# A nanobody against an FHA domain

The surface this nanobody covers is a patch of β-strands and connecting loops, where hydrophobic side chains sit among charged and polar ones. It belongs to an FHA domain-containing protein from Pseudomonadota, and the sequence here may be just one domain of that protein.

Target: MGKIVHMVDGAYTREYQLNEGVFKIGRNVDNNVQLDDDSVSGYNTEISVKPSQYMEGLHDFWLKDLQSTNGTKVNGKRTKKCMLKHDDVVKVGMHEFKFIDEHQVARTRTRILINE

Starting nanobody: DVQLVESGGGLVQAGGSLRLSCAASGFTSDDDSMYWGRQAPGKGREWVSGIYGDGGSKAYASSVKGRFTISRDNAKNTLYLQMNNLKPEDTALYYCVKIVWRKLGENRWRLTRTYWGQGTQVTVSS

Predicted structure:
């Protein structure tokens, strides 16, 4: 299982579960996350979630830019397609999302979600 | 028009205290999260403290934990930051941020907008 966490200045604001299938981010209302951001294309970014070929019970998370006008950045670099790794930061328009692989969540989740 | 206005900054000696306020106006009763950030000269923005979710959970950066207290007065639409035992390292422009969203259906959300205040300067002399 995996999720993306919306962040502002590195701080958690809301999380979104990544279930098997396709998760879309963009300006149009039928995305999973609709962004009210003029710099974001109607269909900007897609995350495809498929069972791993090699590791039973795990998933592969593939990010793809949907030929957006301003692109998709992963860890600060404009990216057309990549496999997401735990702690990758995805930027769409002015919005940042951190990818969390839930098999590793205990080691990093405490620092991200509860900074006490 | 929607607006976030910070106040309460100023010059203070190390060890002193300040209380920052962020007045929010023009907003509807949507779901939100609010936080304080700061930016020191020549540095990037740093998250300081936030109030999140429907229960008002609070969180603090490790650098301010135990010294800063965040609070919110919903009747006045105002977010507060009580800053005690201030250090020169706390010198920065402090700004508040409001994040508004709405659930549209199963596995669908709209992030309506992130709103930013202009900030209030805090200067801590040694």
């Amino acid at each position: 299982m995996g999720k993306i966490v919306h962040m502002v200045d590195g701080a958690y604001t809301r999380e979104y579960q990544l279930n098997e299938g396709v998760f879309k981010i963009g300006r149009n209302v039928d995305n999973n996350v609709q962004l009210d951001d003029d710099s974001v294309s109607g269909y900007n970014t897609e995350i495809s979630v498929k069972p791993s070929q090699y590791m039973e019970g795990l998933h592969d998370f593939w990010l793809k830019d949907l030929q957006s006008t301003n692109g998709t950045k992963v860890n600060g670099k404009r990216t057309k397609k990549c496999m997401l790794k735990h702690d990758d930061v995805v930027k769409v328009g002015m919005h940042e999302f951190k990818f969390i692989d839930e098999h590793q969540v205990a080691r990093t989740r405490t620092r991200i979600l509860i900074n006490e | 028009d929607v607006q976030l206005v910070e106040s309460g900054g100023g010059l203070v000696q190390a060890g002193g205290s300040l209380r920052l306020s962020c007045a929010a106006s023009g907003f509807t009763s949507d779901d939100d999260s609010m936080y304080w950030g700061r930016q020191a000269p020549g540095k990037g923005r740093e998250w300081v403290s936030g109030i999140y979710g429907d229960g008002g959970s609070k969180a603090y950066a490790s650098s301010v934990k135990g010294r800063f207290t965040i609070s919110r007065d919903n009747a006045k639409n105002t977010l507060y930051l009580q800053m005690n035992n201030l250090k020169p390292e706390d010198t920065a422009l402090y700004y508040c941020v409001k994040i508004v969203w709405r659930k549209l259906g199963e596995n669908r959300w709209r992030l309506t907008r992130t709103y930013w205040g202009q900030g209030t300067q805090v200067t801590v002399s040694s």

Every structure and outcome below comes from a model's prediction, and none from an experiment. Residues are numbered sequentially along each chain, without an antibody numbering scheme. Each design adds substitutions to the running best and is compared with it.

At the outset, the binder's CDR3 loop pairs its backbone with target N32, Q34 and D36. Its framework residues R45, Y95 and W116 gather around target V8 and D9.

## The CDR2 and CDR3 contacts

The first design combines Y52L, I99V and W109D, and is predicted to enhance affinity. Binder W109 lies against target R14 and Y16. Aspartate keeps the backbone hydrogen bonds to target N32 and Q34, while adding a salt bridge to R14 and a hydrogen bond to Y16. Binder L52 keeps its contact with target Y12 but loses T13, and V99 touches target V8 and T13 as isoleucine did. Pairing an acid with arginine is a plausible source of the gain, though the substitutions are not separated here. All three carry forward.

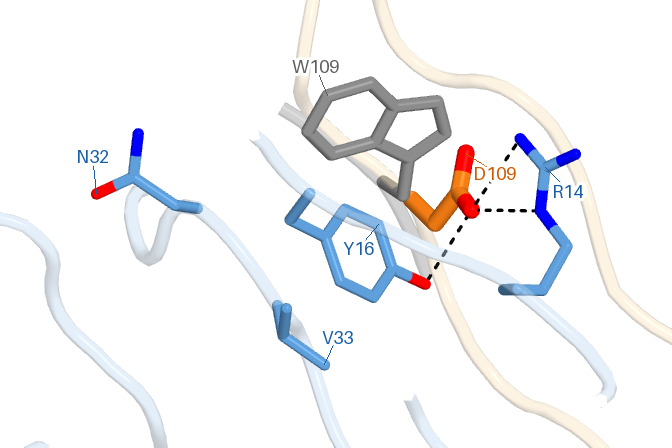
W109D beside target R14, Y16 and N32, with the old side chain in gray, the new one in orange and target residues in blue. Here and below, any dashes link polar atoms that lie close in one sampled model; some don't hold up in repeat predictions, and the text doesn't count them.

Next come K58R and T112Y, and the computed verdict is beneficial. Binder T112 only grazes target D36, whereas the larger tyrosine rests against it. At binder position 58, lysine's packing on target I114 gives way to a faint contact from arginine. Binder Y35 also gains a hydrogen bond to target D9 and loses contact with A11. Neither substitution can claim the gain alone, and both join the running best.

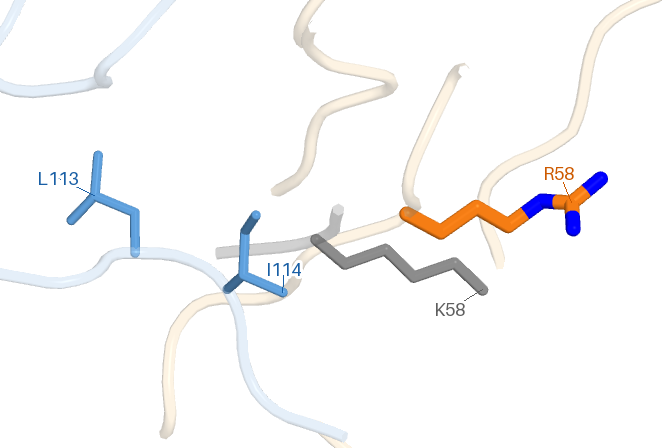
K58R near target L113 and I114.

## CDR3 along the target's strands

The binder with D109H and R110I should bind far less tightly than the running best. The model cannot place it with confidence, so there are no new contacts to read. Binder D109 forms a salt bridge with target R14, and R110 forms one with target D36 while lying against Q34. Histidine and isoleucine give up those complementary charges, which may explain the drop.

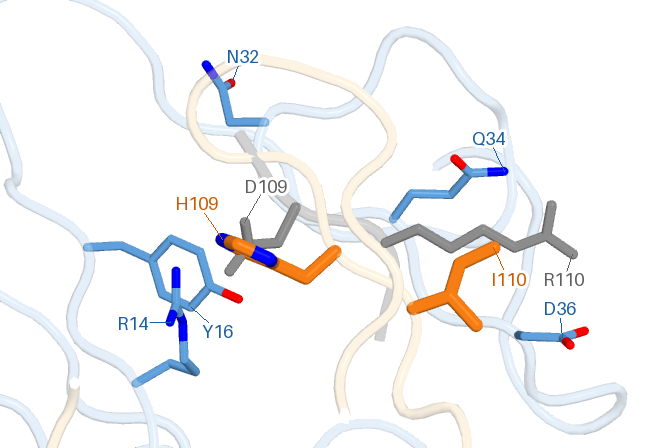
D109H and R110I with target R14, Y16, Q34 and D36.

D109W with Y112T is classed as sharply reducing predicted affinity, and no reliable pose emerges. The pair removes the acid facing target R14 and the ring resting on target D36. Both incoming residues were present in the starting binder, so neither is simply unable to fit this site.

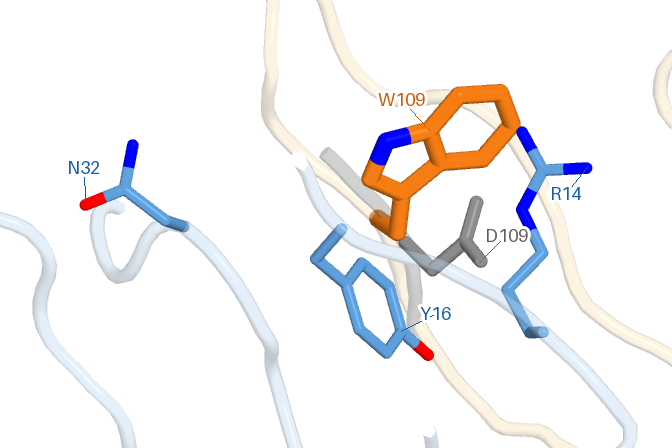
D109W next to target R14, Y16 and N32.

For V99D with D109W, the modelled verdict is strongly detrimental, and the binding position is again uncertain. Besides losing the salt bridge to target R14, this design puts a charge where binder V99 meets target V8 and T13. Shielding a carboxylate from water without a partner is usually costly, though its share of the loss is unknown.

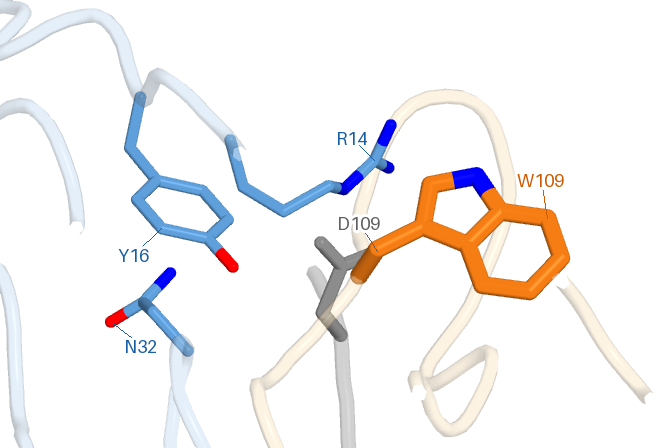
D109W laid onto the earlier design's pose, with target R14, Y16 and N32.

With R108H alone, the binder is expected to hold the target much more weakly than the running best. Binder R108 hydrogen-bonds to the backbone of target V29 and lies against N32. The histidine variant has no dependable pose, but its shorter side chain probably cannot reach as arginine does. The running best stays as it is.

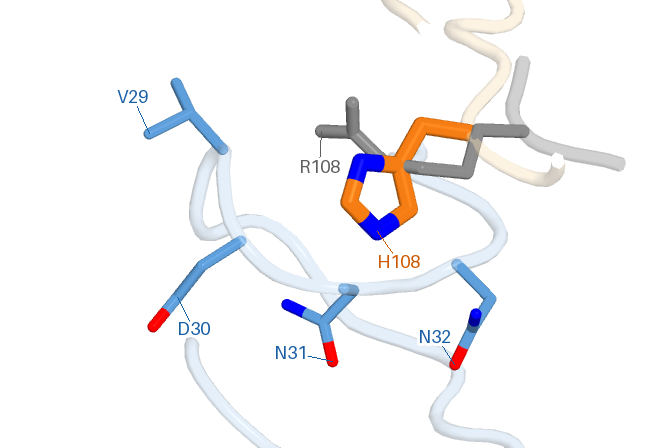
R108H at the target loop of V29, D30, N31 and N32.

## CDR1, CDR2 and their neighbors

Y35V is predicted to enhance affinity by a wide margin. Binder Y35 packs against target V8 and D9 and hydrogen-bonds to D9, while valine trades all that for contact with target A11. Around it, binder W47 gains packing and a backbone hydrogen bond with target D9, and binder S33 gains a hydrogen bond to the backbone of target T13. Binder V99 loses contact with target V8.

Removing the bulky ring seems to let the two proteins settle together differently. A side chain can make good contacts of its own and still keep its neighbors from making theirs. V35 carries forward.

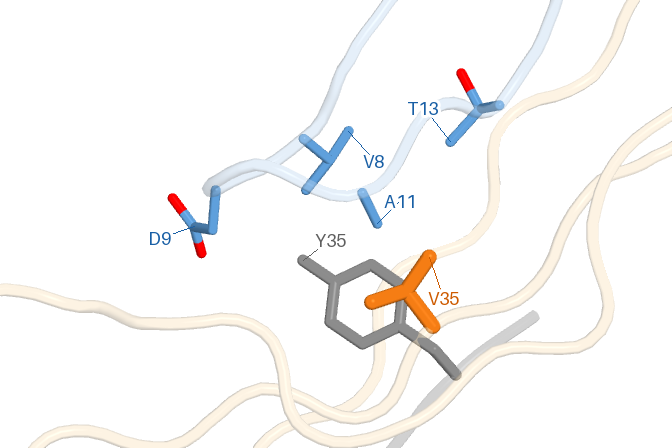
Y35V among target V8, D9, A11 and T13.

The computed verdict on S33Y with D54S is detrimental. Binder Y33 reaches target T13 and I114 but lacks serine's hydrogen bond to the T13 backbone. Binder D54 has a salt bridge to target R14, whereas S54 finds no steady partner. The V35 contact with target A11 and the W47 backbone bond to target D9 also disappear, suggesting that the pair disturbs the fit gained with Y35V. Neither is kept.

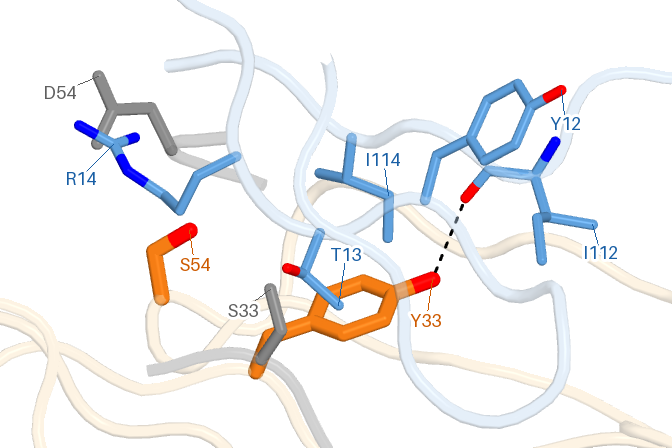
S33Y and D54S near target Y12, T13, R14 and I114.

A binder carrying L52F and R108Y should bind far less well than the running best, and it has no convincing pose. Binder L52 only brushes target Y12 and T13, so its contacts say little about phenylalanine. Losing the R108 hydrogen bond to target V29 is a likely contributor, given the result with histidine.

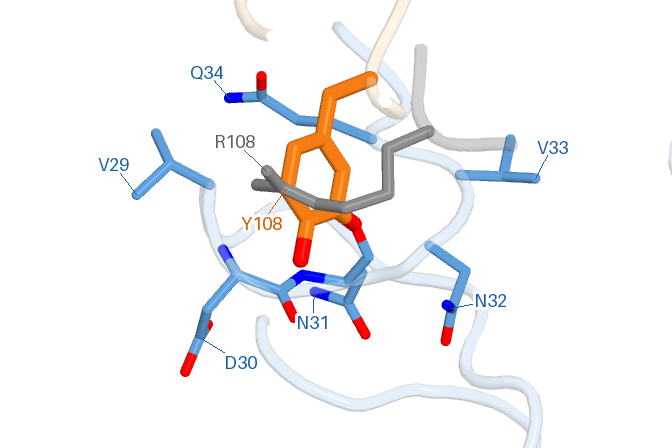
R108Y beside target V29, D30, N31 and N32.

## The length of CDR3 and nearby residues

Together, V99H, L104Y and R108Q are predicted to reduce affinity greatly, leaving the placement unresolved. Binder V99 now sits against target H6 and T13, where histidine would be bulkier and more polar. Binder L104 makes only glancing contact with target V29 and Q34. Glutamine at binder position 108 can donate hydrogen bonds, but it lacks arginine's length and charge. Any of the three could contribute.

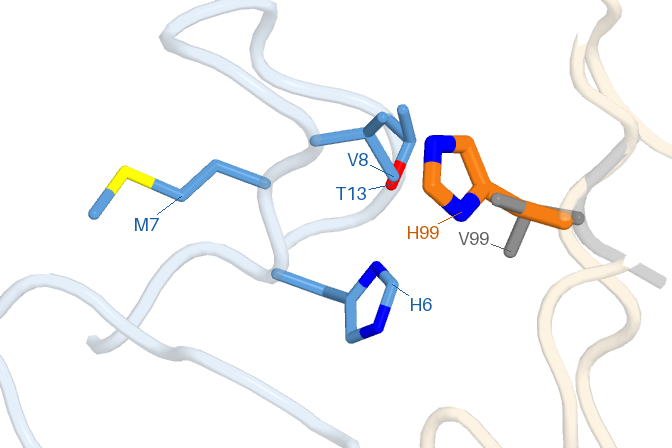
V99H laid onto the earlier design's pose, with target H6, V8 and T13.

The model judges R58K, L104N and R108V highly detrimental and finds no trustworthy pose. Binder R58 and L104 have only marginal contacts, with target E116 and with V29 and Q34 respectively. Replacing R108 is the likeliest cause, since valine's side chain cannot hydrogen-bond to target V29, though the other changes may matter too.

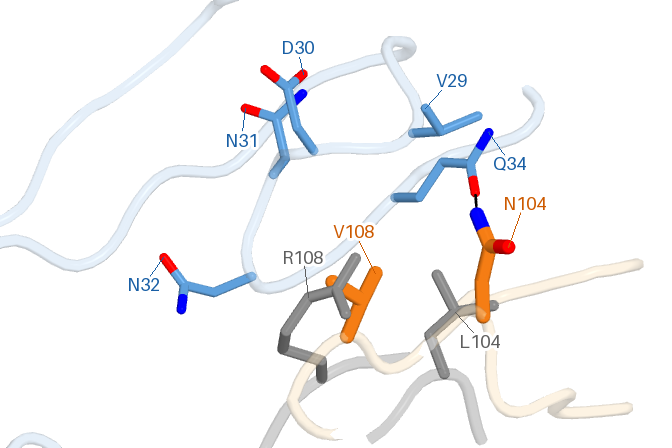
R108V and L104N near target V29, N32 and Q34.

With N107W, R110S and T114L, binding is expected to be much weaker than for the running best. Binder N107 hydrogen-bonds to the backbone of target Q17, R110 pairs with target D36, and T114 lightly touches target H6, V8 and H95. The variant cannot be positioned reliably. Losing the amide and the positive charge may both hurt, but the effects cannot be separated.

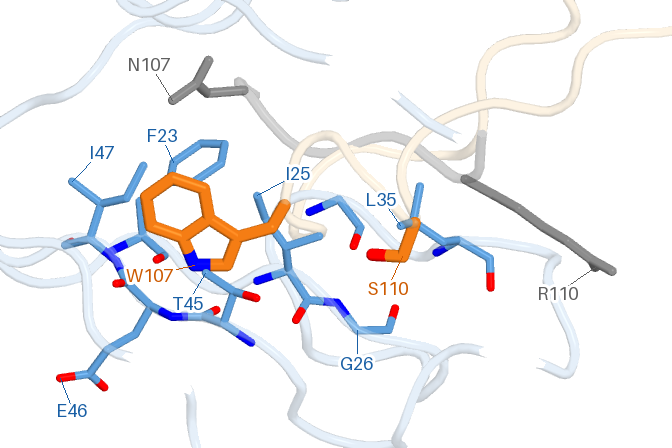
N107W and R110S laid onto the earlier design's pose, with target F23, I25, V33 and L35.

D54Y with L111K is classed as a large loss of predicted affinity, with no settled pose. Binder L111 nestles among target H6, V33, L35, H95 and F97, while its backbone bonds to target Q34 and D36. Lysine would bring a charge into that largely hydrophobic pocket. Tyrosine at binder position 54 also removes a salt bridge to target R14, so there are plausible costs at both sites.

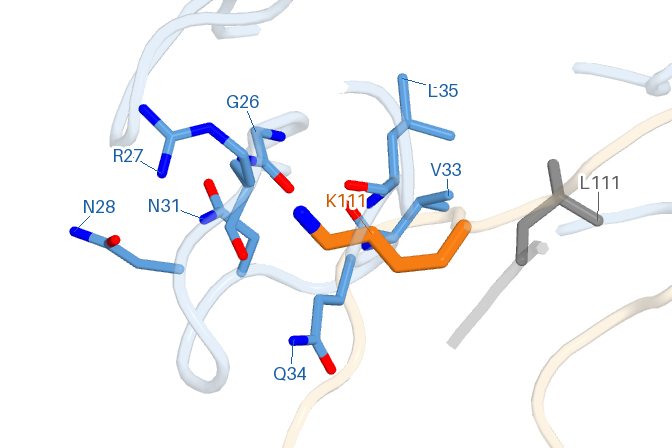
L111K laid onto the earlier design's pose, with target V33, Q34 and L35.

For R113L alone, the computed verdict is strongly detrimental, and the model is unsure where the binder sits. Binder R113 only skims target D36 and H95, so direct contacts do not explain a drop this large. Its charge or an influence on the loop's shape might matter.

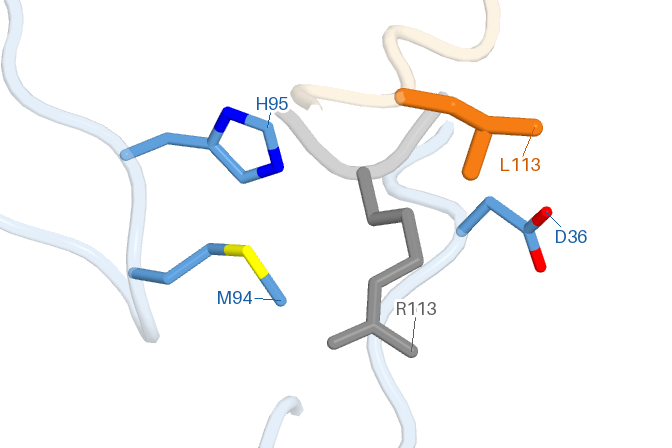
R113L laid onto the earlier design's pose, near target D36, M94 and H95.

The D109T binder should bind less tightly than the running best. Threonine keeps the hydrogen bond to target Y16 and the backbone pairing with target N32 and Q34. It still touches target R14 but cannot form aspartate's salt bridge, and binder N107 loses its packing on target Q17. With so much preserved, this single substitution suggests that the negative charge itself helps. D109 stays.

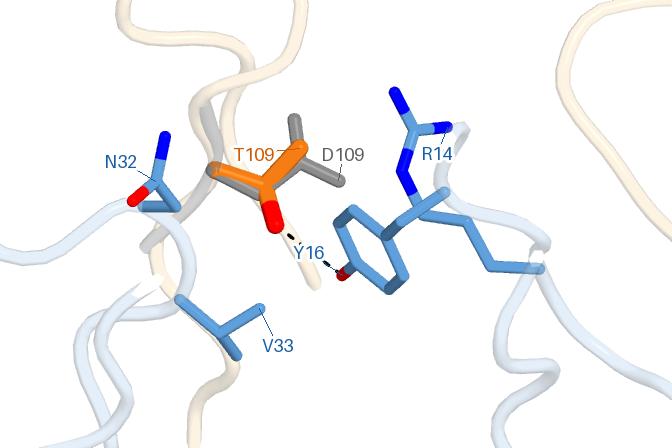
D109T beside target R14, Y16 and N32.

V97N with R110K is predicted to reduce affinity steeply. Binder V97 packs on target V8, while the polar asparagine makes only faint contact with V8 and D9. Binder K110 touches target Q34 and D36 but does not reproduce arginine's salt bridge, despite having the same charge. Farther away, binder S33 loses its hydrogen bond to target T13, and D54 its salt bridge to target R14. The fit appears to shift broadly, and neither substitution is kept.

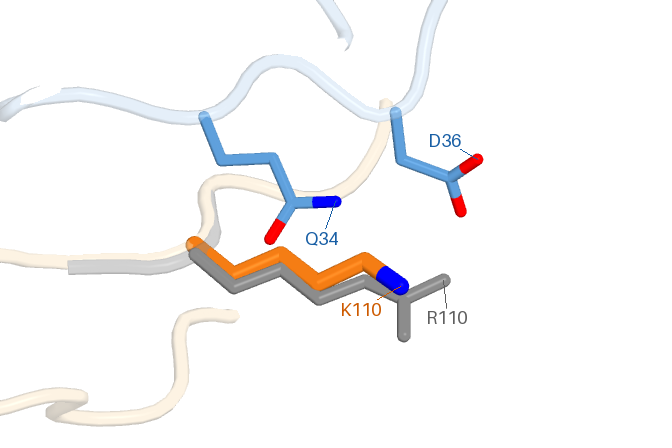
R110K with target Q34 and D36.

## The whole interface

The best design overall is the one completed by Y35V, which also carries Y52L, K58R, I99V, W109D and T112Y. It is predicted to bind far better than the starting nanobody, with a confidently modelled interface.

Final nanobody: DVQLVESGGGLVQAGGSLRLSCAASGFTSDDDSMVWGRQAPGKGREWVSGILGDGGSRAYASSVKGRFTISRDNAKNTLYLQMNNLKPEDTALYYCVKVVWRKLGENRDRLYRTYWGQGTQVTVSS

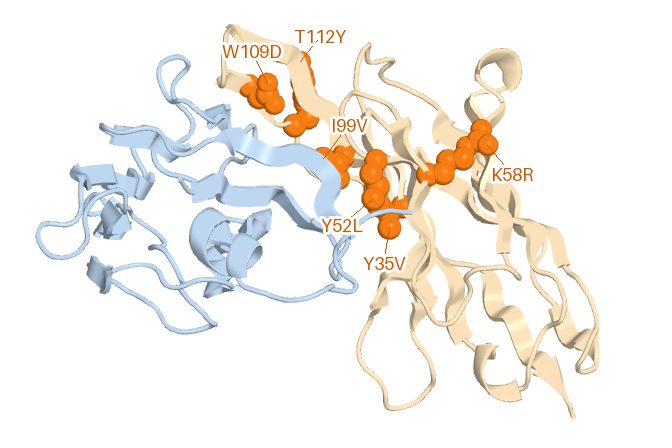
The whole final complex, with the target in pale blue, the binder in pale orange and side chains that differ from the start as orange spheres.

## What this target wants

The predictions favor a CDR3 that pairs its backbone with target N32, Q34 and D36 and presents complementary side chains. The clearest preferences, each backed by a single substitution, are arginine at binder 108, reaching the backbone of target V29, and aspartate at 109, facing target R14 and Y16. Arginine at binder 113 is also favored, for reasons the contacts leave unclear.

Around target V8 through T13, the model prefers a small valine over tyrosine at binder 35. That accompanies backbone contacts from binder W47 to target D9 and from S33 to the T13 backbone. Framework residues R45, Y95 and W116 hold target D9 in both the starting and final designs.

Evidence from combined substitutions is less direct. It favors binder L111 in the pocket by target L35 and F97, R110 and Y112 against target D36, D54 against target R14, and compact hydrophobic residues at binder 97 and 99.

The predictions argue against bulk at binder 33 and 35, polar or charged residues in the hydrophobic contacts, and giving up the salt bridges to target R14 and D36. They also caution against treating a residue as free to change just because it hardly contacts the target.